# Reshaping a minibinder's interface with an HTH asnC-type domain-containing protein

Target sequence: MDDTDRAILRELQIDGRIPYADLGPKVGLSPSAARLRLQRLIDAKVVQVVGVTDPMTMGRQAMALLGVRIDGDPRAVADELSRHDEVVYTVLTAGGFDLFAEVVCSQPRDLLDFINDVVRPVEGVASVENFPYFGIHTHRFLWHVD

Starting binder sequence: SKALEEAHLKELEELNAEYLSEADQADARDILSRAKEMSFEEFMGEAQGLLERAGAEDITFISKFMILMAAMHNIYNS

Here is the predicted structure of the unmutated complex.
């Protein structure tokens, strides 16, 4: 990972909604070169990004907090949900919900499909409530080689 | 449980100290102190408003902050 790659990661941490047209000049690249560089970092696992594979679509990502009620062992549900790359964080809680999960998908339609086809069917999940994050155009990146 | 509350509150306070000004940290504590008086949606709206006023742009911070605030409201209203 060179200095240009580090600059890209820093700019995305500062502004996760930065367009390629703005990102490129800030790091000394064209928009297309910045896109290719970021994709290489994602492919090489330098950046652990959940649900984002093309930064040109970052302004259209769907991000949501899911409140989950569970009949059964909440730890088992959290473990199962965490196997999916779309699930960024899970937190066990107490009260009306048993677990919160943060989910990031590439497009809004993918979020609905993930909830209905992946989350709701998990054994022990009794209900899922969707709380959209900021409501529009939230970006998600996990930074760093850990 | 009380152990879960203490753990999440500690993690949230450490997170906020790293990313928020002292004024924004006080704002976060005020929002938390009113958790029992707000619905979940109202509380999360207050939390999101704090992030917007603070100019928060670090996606990792935003994500951790919101999920921990959600967990705290749920606990306080259990």
């Amino acid at each position: 990972m060179d200095d240009t790659d580090r600059a890209i990661l820093r700019e995305l941490q500062i502004d996760g909604r930065i367009p390629y047209a703005d990102l490129g000049p800030k790091v000394g690249l064209s928009p297309s070169a910045a896109r290719l560089r970021l994709q290489r970092l994602i492919d090489a696992k330098v950046v652990q990004v959940v649900g984002v594979t093309d930064p040109m679509t970052m302004g259209r990502q769907a991000m949501a907090l899911l409140g989950v009620r569970i009949d059964g062992d909440p730890r088992a549900v959290a473990d199962e949900l965490s196997r999916h790359d779309e699930v960024v964080y899970t937190v066990l809680t107490a009260g009306g919900f048993d677990l919160f999960a943060e989910v990031v998908c590439s497009q809004p339609r993918d979020l609905l499909d993930f909830i209905n086809d992946v989350v709701r069917p998990v054994e022990g999940v009794a209900s899922v409530e969707n709380f959209p994050y900021f409501g529009i155009h939230t970006h998600r990146f996990l930074w760093h080689v850990d | 449980s009380k152990a879960l509350e203490e753990a999440h509150l500690k993690e949230l306070e450490e997170l906020n100290a790293e990313y928020l000004s002292e004024a924004d940290q006080a704002d976060a504590r005020d929002i938390l102190s009113r958790a029992k008086e707000m619905s979940f949606e109202e509380f999360m709206g207050e939390a999101q408003g704090l992030l917007e006023r603070a100019g928060a742009e670090d996606i990792t911070f935003i994500s951790k902050f919101m999920i921990l605030m959600a967990a705290m409201h749920n606990i306080y209203n259990s």

The target is an HTH asnC-type domain-containing protein, and the binder is a 78-residue helical miniprotein. The site combines target strands, carrying Leu65, Tyr89, Val91, Leu92 and Phe100, with a loop running from Thr93 to Phe97. The binder's fourth helix makes most of the starting contacts, supported by its first and third.

Every structure here, like every gain, loss or tie, is computed rather than measured. Each candidate is built from and compared with the template, the best design so far, which changes only when a candidate improves on it.

## The third and fourth helices

The first candidate combines Glu52Tyr and Thr60Asp. Binder Glu52, in the third helix, has no steady contact, while Thr60, in the fourth, grazes target Tyr89. What the pair does is sharply reduce predicted binding. No reliable bound arrangement emerges, and neither substitution can be blamed separately.

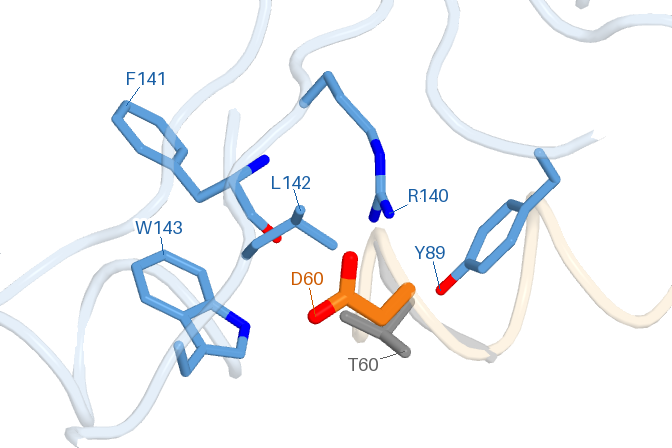
Thr60Asp overlaid on the template's pose near target Tyr89 and Arg140 to Trp143, with the old side chain gray, the new one orange and target residues blue. Here and below, any dashes link polar atoms that lie close in one sampled model; only those that persist from model to model count as bonds in the text.

Ile67Pro alters a fourth-helix residue that rests against target Leu65, Tyr89 to Val91 and Phe100 to Glu102. The binder bearing it is predicted to stick better than the template, and takes its place. Proline keeps only target Leu65 and Tyr89. Elsewhere, binder Glu11 gains a hydrogen bond to target Tyr89, which binder Ser63 releases, and binder Ala71 meets target Val91. Proline usually strains a helix, but its compact ring may let neighbors settle closer here.

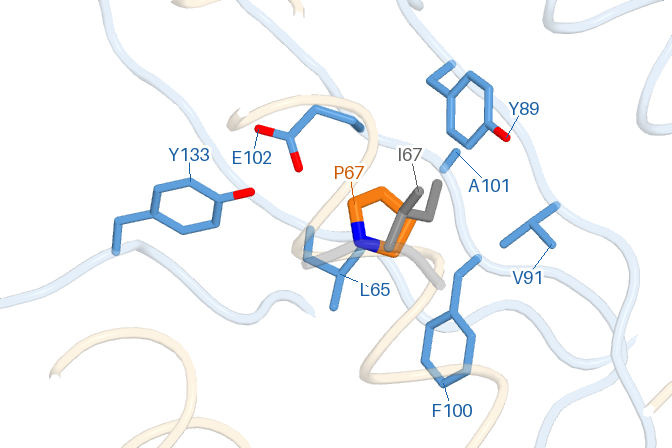
Ile67Pro among target Leu65, Tyr89, Val91 and Phe100.

Gln48Arg replaces a third-helix glutamine that touches target Tyr133, Phe134 and Ile136 and hydrogen-bonds to the Phe134 backbone. The computed change in binding is essentially none. Arginine retains only target Ile136, which binder Ile62 now also touches, suggesting that the hydrogen bond is dispensable.

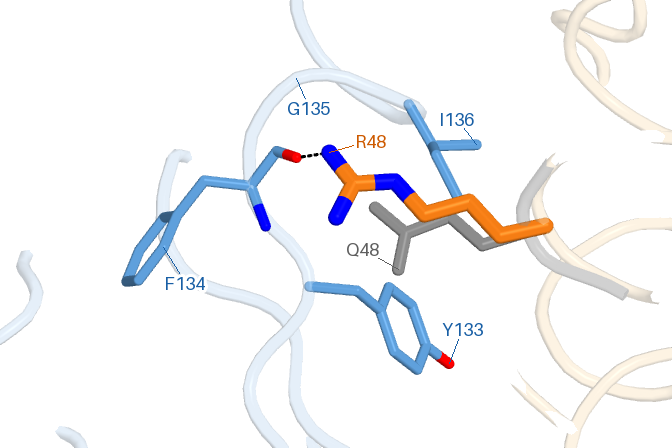
Gln48Arg beside target Tyr133 to Ile136.

## Around target Leu92, Ile136 and Tyr89

His8Asp changes a first-helix residue that leans on target Val91 and hydrogen-bonds to the backbone of target Leu92. The expected effect is that binding gets much weaker. The binder finds no convincing placement, perhaps because aspartate brings a negative charge and no hydrogen-bond donor to a backbone carbonyl.

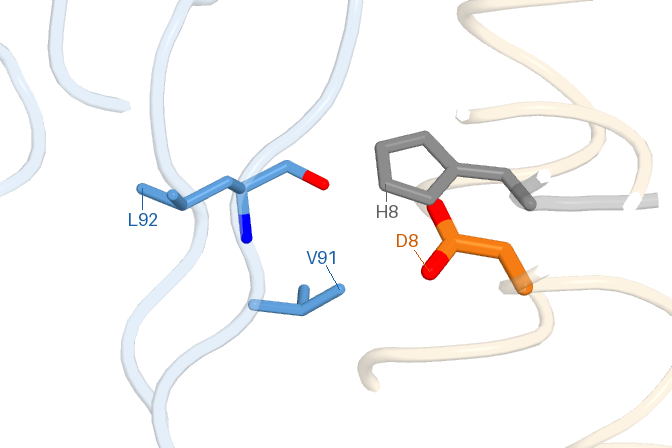
His8Asp beside target Val91 and Leu92.

Glu52Ile replaces a glutamate that now brushes target Phe134. With it applied, modelled binding is roughly maintained. Isoleucine lies against target Gly135 and Ile136, and binder Leu68 reaches target Val91. Extra contacts need not bring an advantage, and the template keeps Glu52.

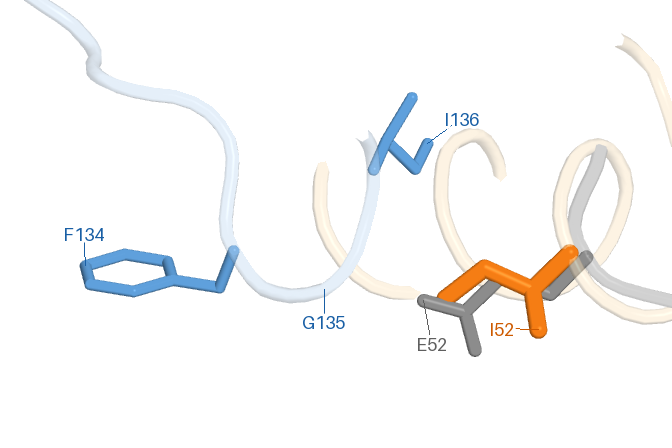
Glu52Ile near target Phe134, Gly135 and Ile136.

His8Asn returns to the histidine contacting target Val91 and Leu92. What it does is boost predicted binding, so it enters the template. Asparagine gives up target Val91 but preserves the backbone hydrogen bond, while binder Leu4 and Ile75 gain packing against target Leu92 and Ala94, respectively. Asparagine resembles aspartate in size but, like histidine, can donate a hydrogen bond, so a small neutral donor seems to suit this spot.

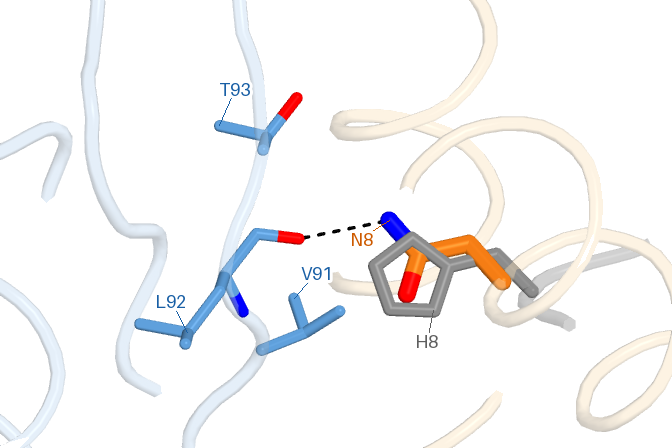
His8Asn beside target Val91, Leu92 and Thr93.

Lys64His swaps a fourth-helix lysine lying against target Tyr89. The binder bearing it is expected to stick about as well as the template. Histidine keeps that contact, so either its ring or lysine's hydrocarbon stem can apparently cover the tyrosine. Lysine stays.

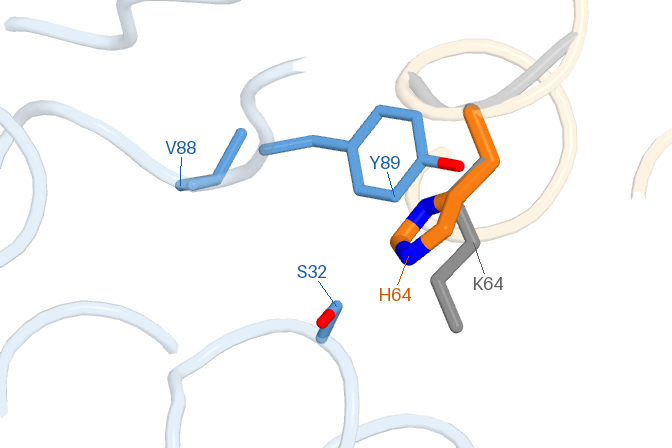
Lys64His near target Ser32, Val88 and Tyr89, with the template overlaid on the new pose.

Asn8Arg and Gln48Ile together replace the hydrogen-bond partner of target Leu92 and a glutamine now touching only target Ile136. The computed change in binding is a large decrease. The binder sits differently, with its Arg8 on target Phe134 and its Ile48 on target Pro108, Arg109 and Leu112. Arginine may be too long for the backbone contact, although the two effects cannot be separated.

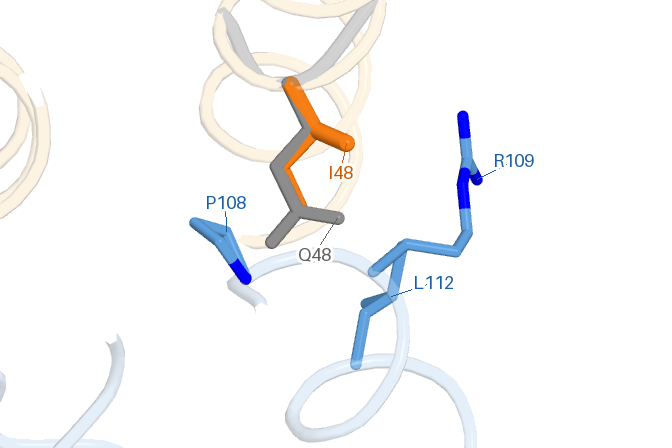
Gln48Ile near target Pro108, Arg109 and Leu112, with the template overlaid on the new pose.

Leu4Asp changes a first-helix leucine that covers target Leu92 and Thr93. The likely effect, by prediction, is that binding gets far weaker. No dependable complex forms in the model, plausibly because a short, charged side chain removes nonpolar packing and is costly to shield from water.

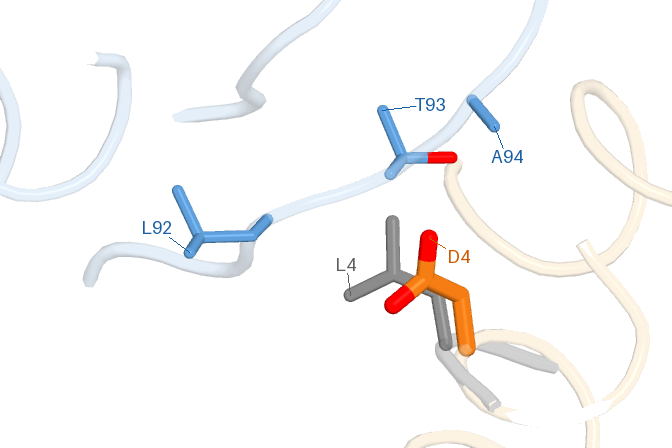
Leu4Asp overlaid on the template's pose near target Leu92, Thr93 and Ala94.

## The loops and their surroundings

Glu57Leu comes paired with Asn74Ser. Binder Glu57, in a loop, has no lasting contact. Binder Asn74, in the fourth helix, hydrogen-bonds to target Thr93 and the backbones of Ala94, Gly96 and Phe97, and touches target Gly95, Phe97 and Phe100. With both applied, predicted binding is enhanced, and this becomes the template.

The binder shifts, and its Leu57 meets target Trp143. Serine keeps only the bond to target Ala94 and contact with Phe100, while binder Ile75 loses its backbone bond to that alanine. New nonpolar packing may outweigh the lost hydrogen bonds, or the smaller serine may allow a better fit. Neither substitution earns the credit alone.

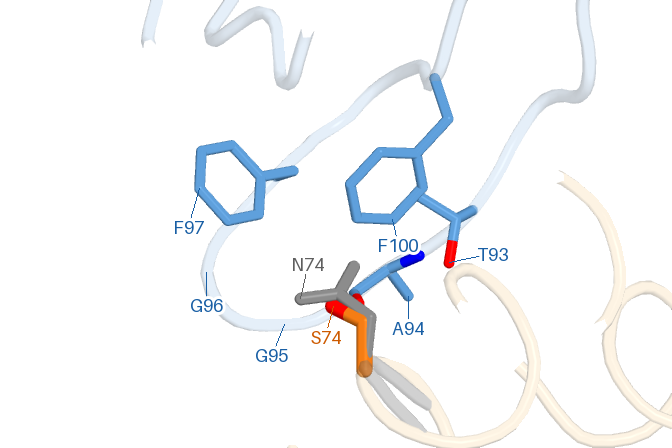
Asn74Ser beside target Thr93 to Phe97 and Phe100, with the previous template overlaid on the new pose.

Ala56Asn enlarges a binder loop residue with no steady target partner. What it does is greatly reduce modelled binding. The binder shifts and the asparagine touches target Arg10, but that contact does not explain the loss.

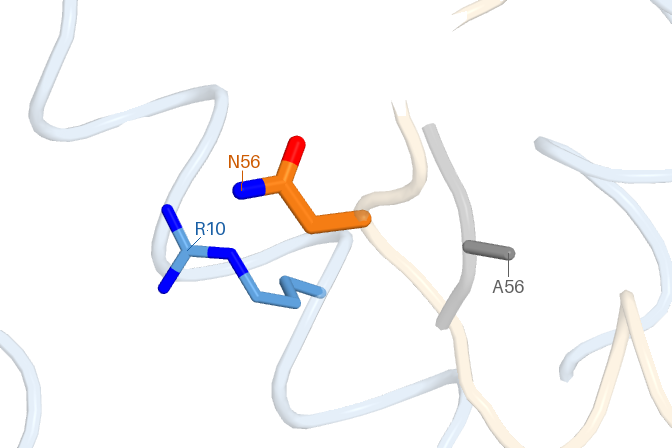
Ala56Asn near target Arg10, with the template overlaid on the new pose.

Glu52Arg reverses the charge of a residue that now just reaches target Arg140. The binder bearing it is predicted to stick far worse, and has no clear docking position. Repulsion between arginines could explain why this differs from neutral isoleucine, although that was tested on an earlier template. The tyrosine result remains entangled with Thr60Asp.

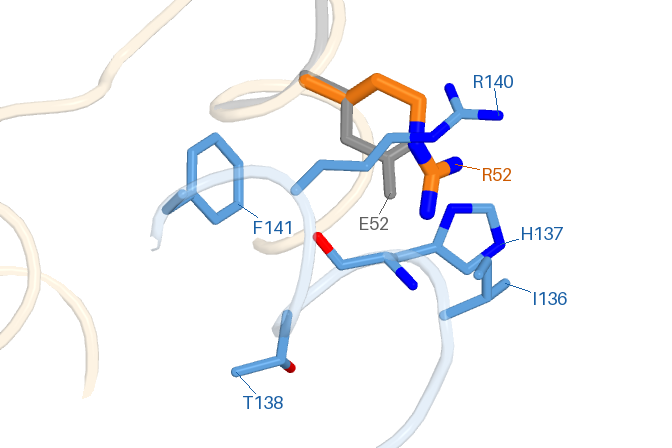
Glu52Arg overlaid on the template's pose near target Ile136, Arg140 and Phe141.

Ala70Arg lengthens a fourth-helix residue sitting against target Phe100. The computed change in binding is a steep decrease, with no trustworthy placement. A space that suits a methyl group probably cannot hold a long, charged chain.

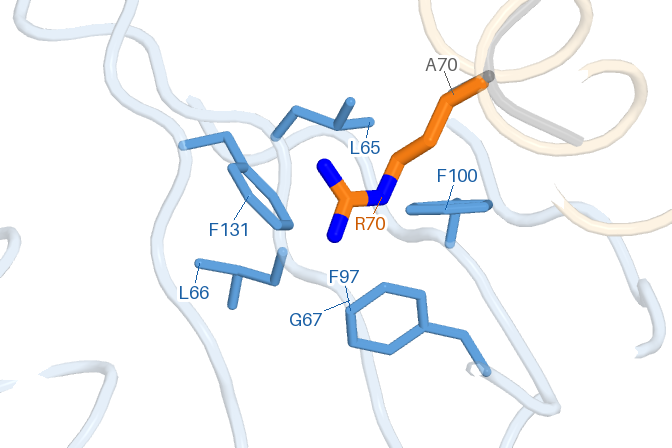
Ala70Arg overlaid on the template's pose among target Leu65, Phe97, Phe100 and Phe131.

## Farther along the first helix

Glu18Arg reverses a charge that makes no stable target contact. The expected effect is that binding gets neither stronger nor weaker. The binder shifts, but arginine likewise finds no steady partner.

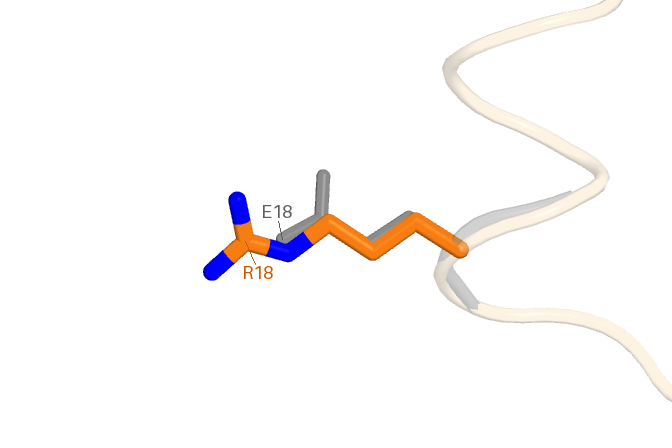
Glu18Arg with the template overlaid on the new pose and no target residue close enough to draw.

Glu18Ala trims the same unengaged glutamate. With it applied, predicted binding is about maintained. The binder again shifts, and alanine only skims target Val46. This position seems too peripheral to matter much, and the template keeps glutamate.

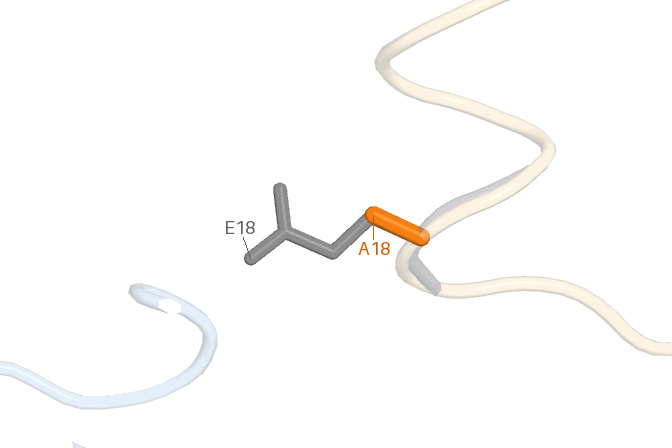
Glu18Ala with the template overlaid on the new pose and no target residue within drawing range.

## Facing target Trp143 and the strands

Leu57Asp replaces the loop leucine resting on target Trp143. What it does is cut predicted binding severely, leaving no well-defined complex. A carboxylate is probably a poor partner for the aromatic face. Earlier templates tolerate glutamate here, however, so aspartate's shorter reach or greater reliance on this contact after Asn74Ser may also matter.

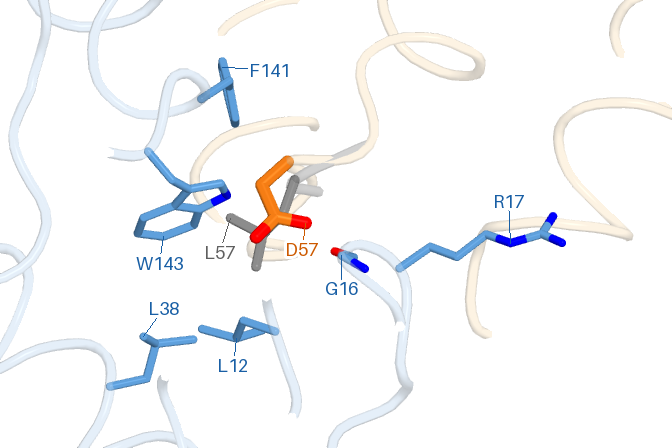
Leu57Asp overlaid on the template's pose near target Arg17, Phe141 and Trp143.

Leu57Trp puts a large aromatic group at the same contact with target Trp143. The binder bearing it is expected to stick much worse than the template, and cannot be placed with confidence. Hydrophobicity alone seems insufficient, since a rigid double ring may not fit where leucine does.

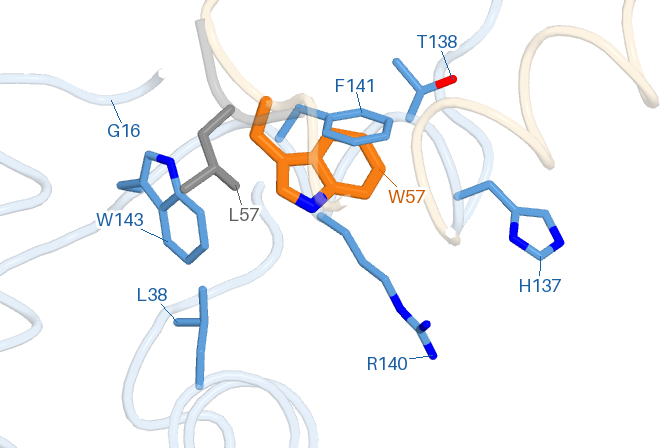
Leu57Trp overlaid on the template's pose near target Arg140, Phe141 and Trp143.

Pro67Ala and Ser74Asp change the proline touching target Leu65 and Tyr89 and the serine contacting target Ala94 and Phe100. The computed change in binding is a large drop, without a credible bound arrangement. Burying a charge beside the loop backbone is a plausible cause, but losing proline may contribute too.

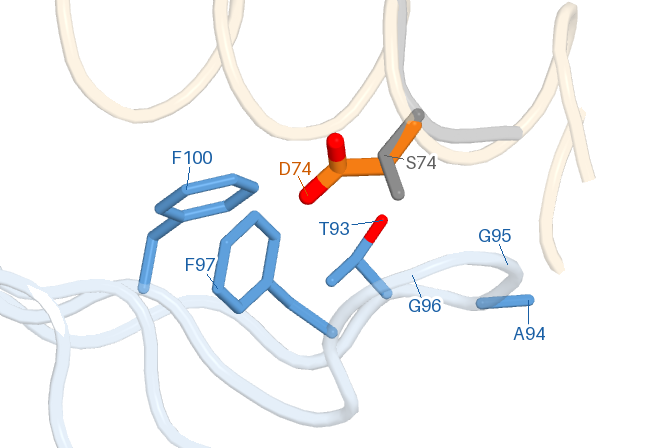
Ser74Asp overlaid on the template's pose beside target Thr93 to Phe97 and Phe100.

Leu68Met alters a fourth-helix leucine spanning target Tyr89 and Val91. The predicted effect is that binding gets weaker. The binder shifts and methionine retains only the tyrosine, suggesting that branched leucine covers this patch better than a flexible, unbranched chain.

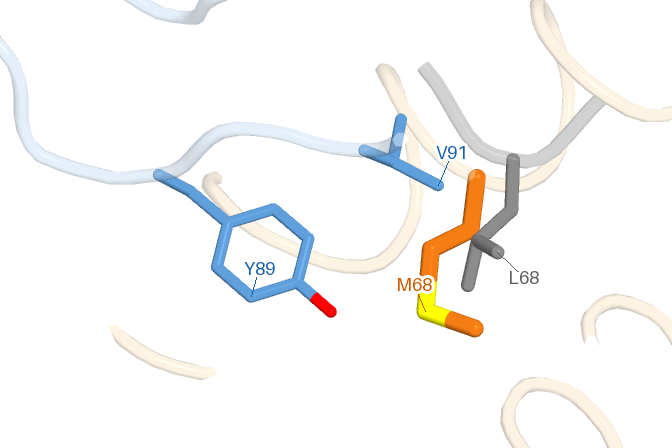
Leu68Met beside target Tyr89 and Val91.

## The whole interface

The best design carries His8Asn, Glu57Leu, Ile67Pro and Asn74Ser. It is predicted to bind far better than the starting binder, with a confidently modelled interface.

Final binder sequence: SKALEEANLKELEELNAEYLSEADQADARDILSRAKEMSFEEFMGEAQGLLERAGALDITFISKFMPLMAAMHSIYNS

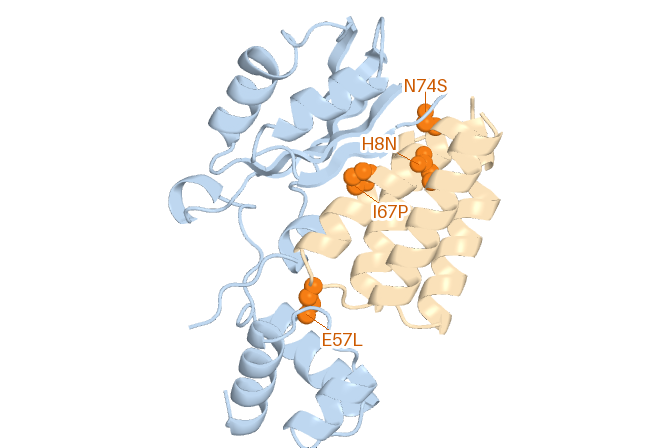
The final complex, with the target pale blue, the binder pale orange and the substituted side chains as orange spheres.

The predictions favor close, largely nonpolar packing over the target's strands. Binder Pro67, Leu68 and Ala71 cover target Leu65, Tyr89 and Val91, with either lysine or histidine at binder position 64. The binder's small Ala70 and aromatic Phe40 meet target Phe100. Binder Ile59, Met66 and Ile75 extend the packing, although these, like Phe40 and Ala71, are never varied.

Around that core, the favored binder has leucine at position 4 and a small neutral donor at position 8 for the backbone of target Leu92. It also pairs a medium-sized nonpolar residue at 57, against target Trp143, with serine at 74, bonded to target Ala94.

The predictions argue against aspartate at binder positions 4, 8 and 57, arginine at 52 and 70, asparagine at 56, tryptophan at 57 and, less strongly, methionine at 68. Overall, they favor side chains that match the available space and keep new charges out of closely packed contacts.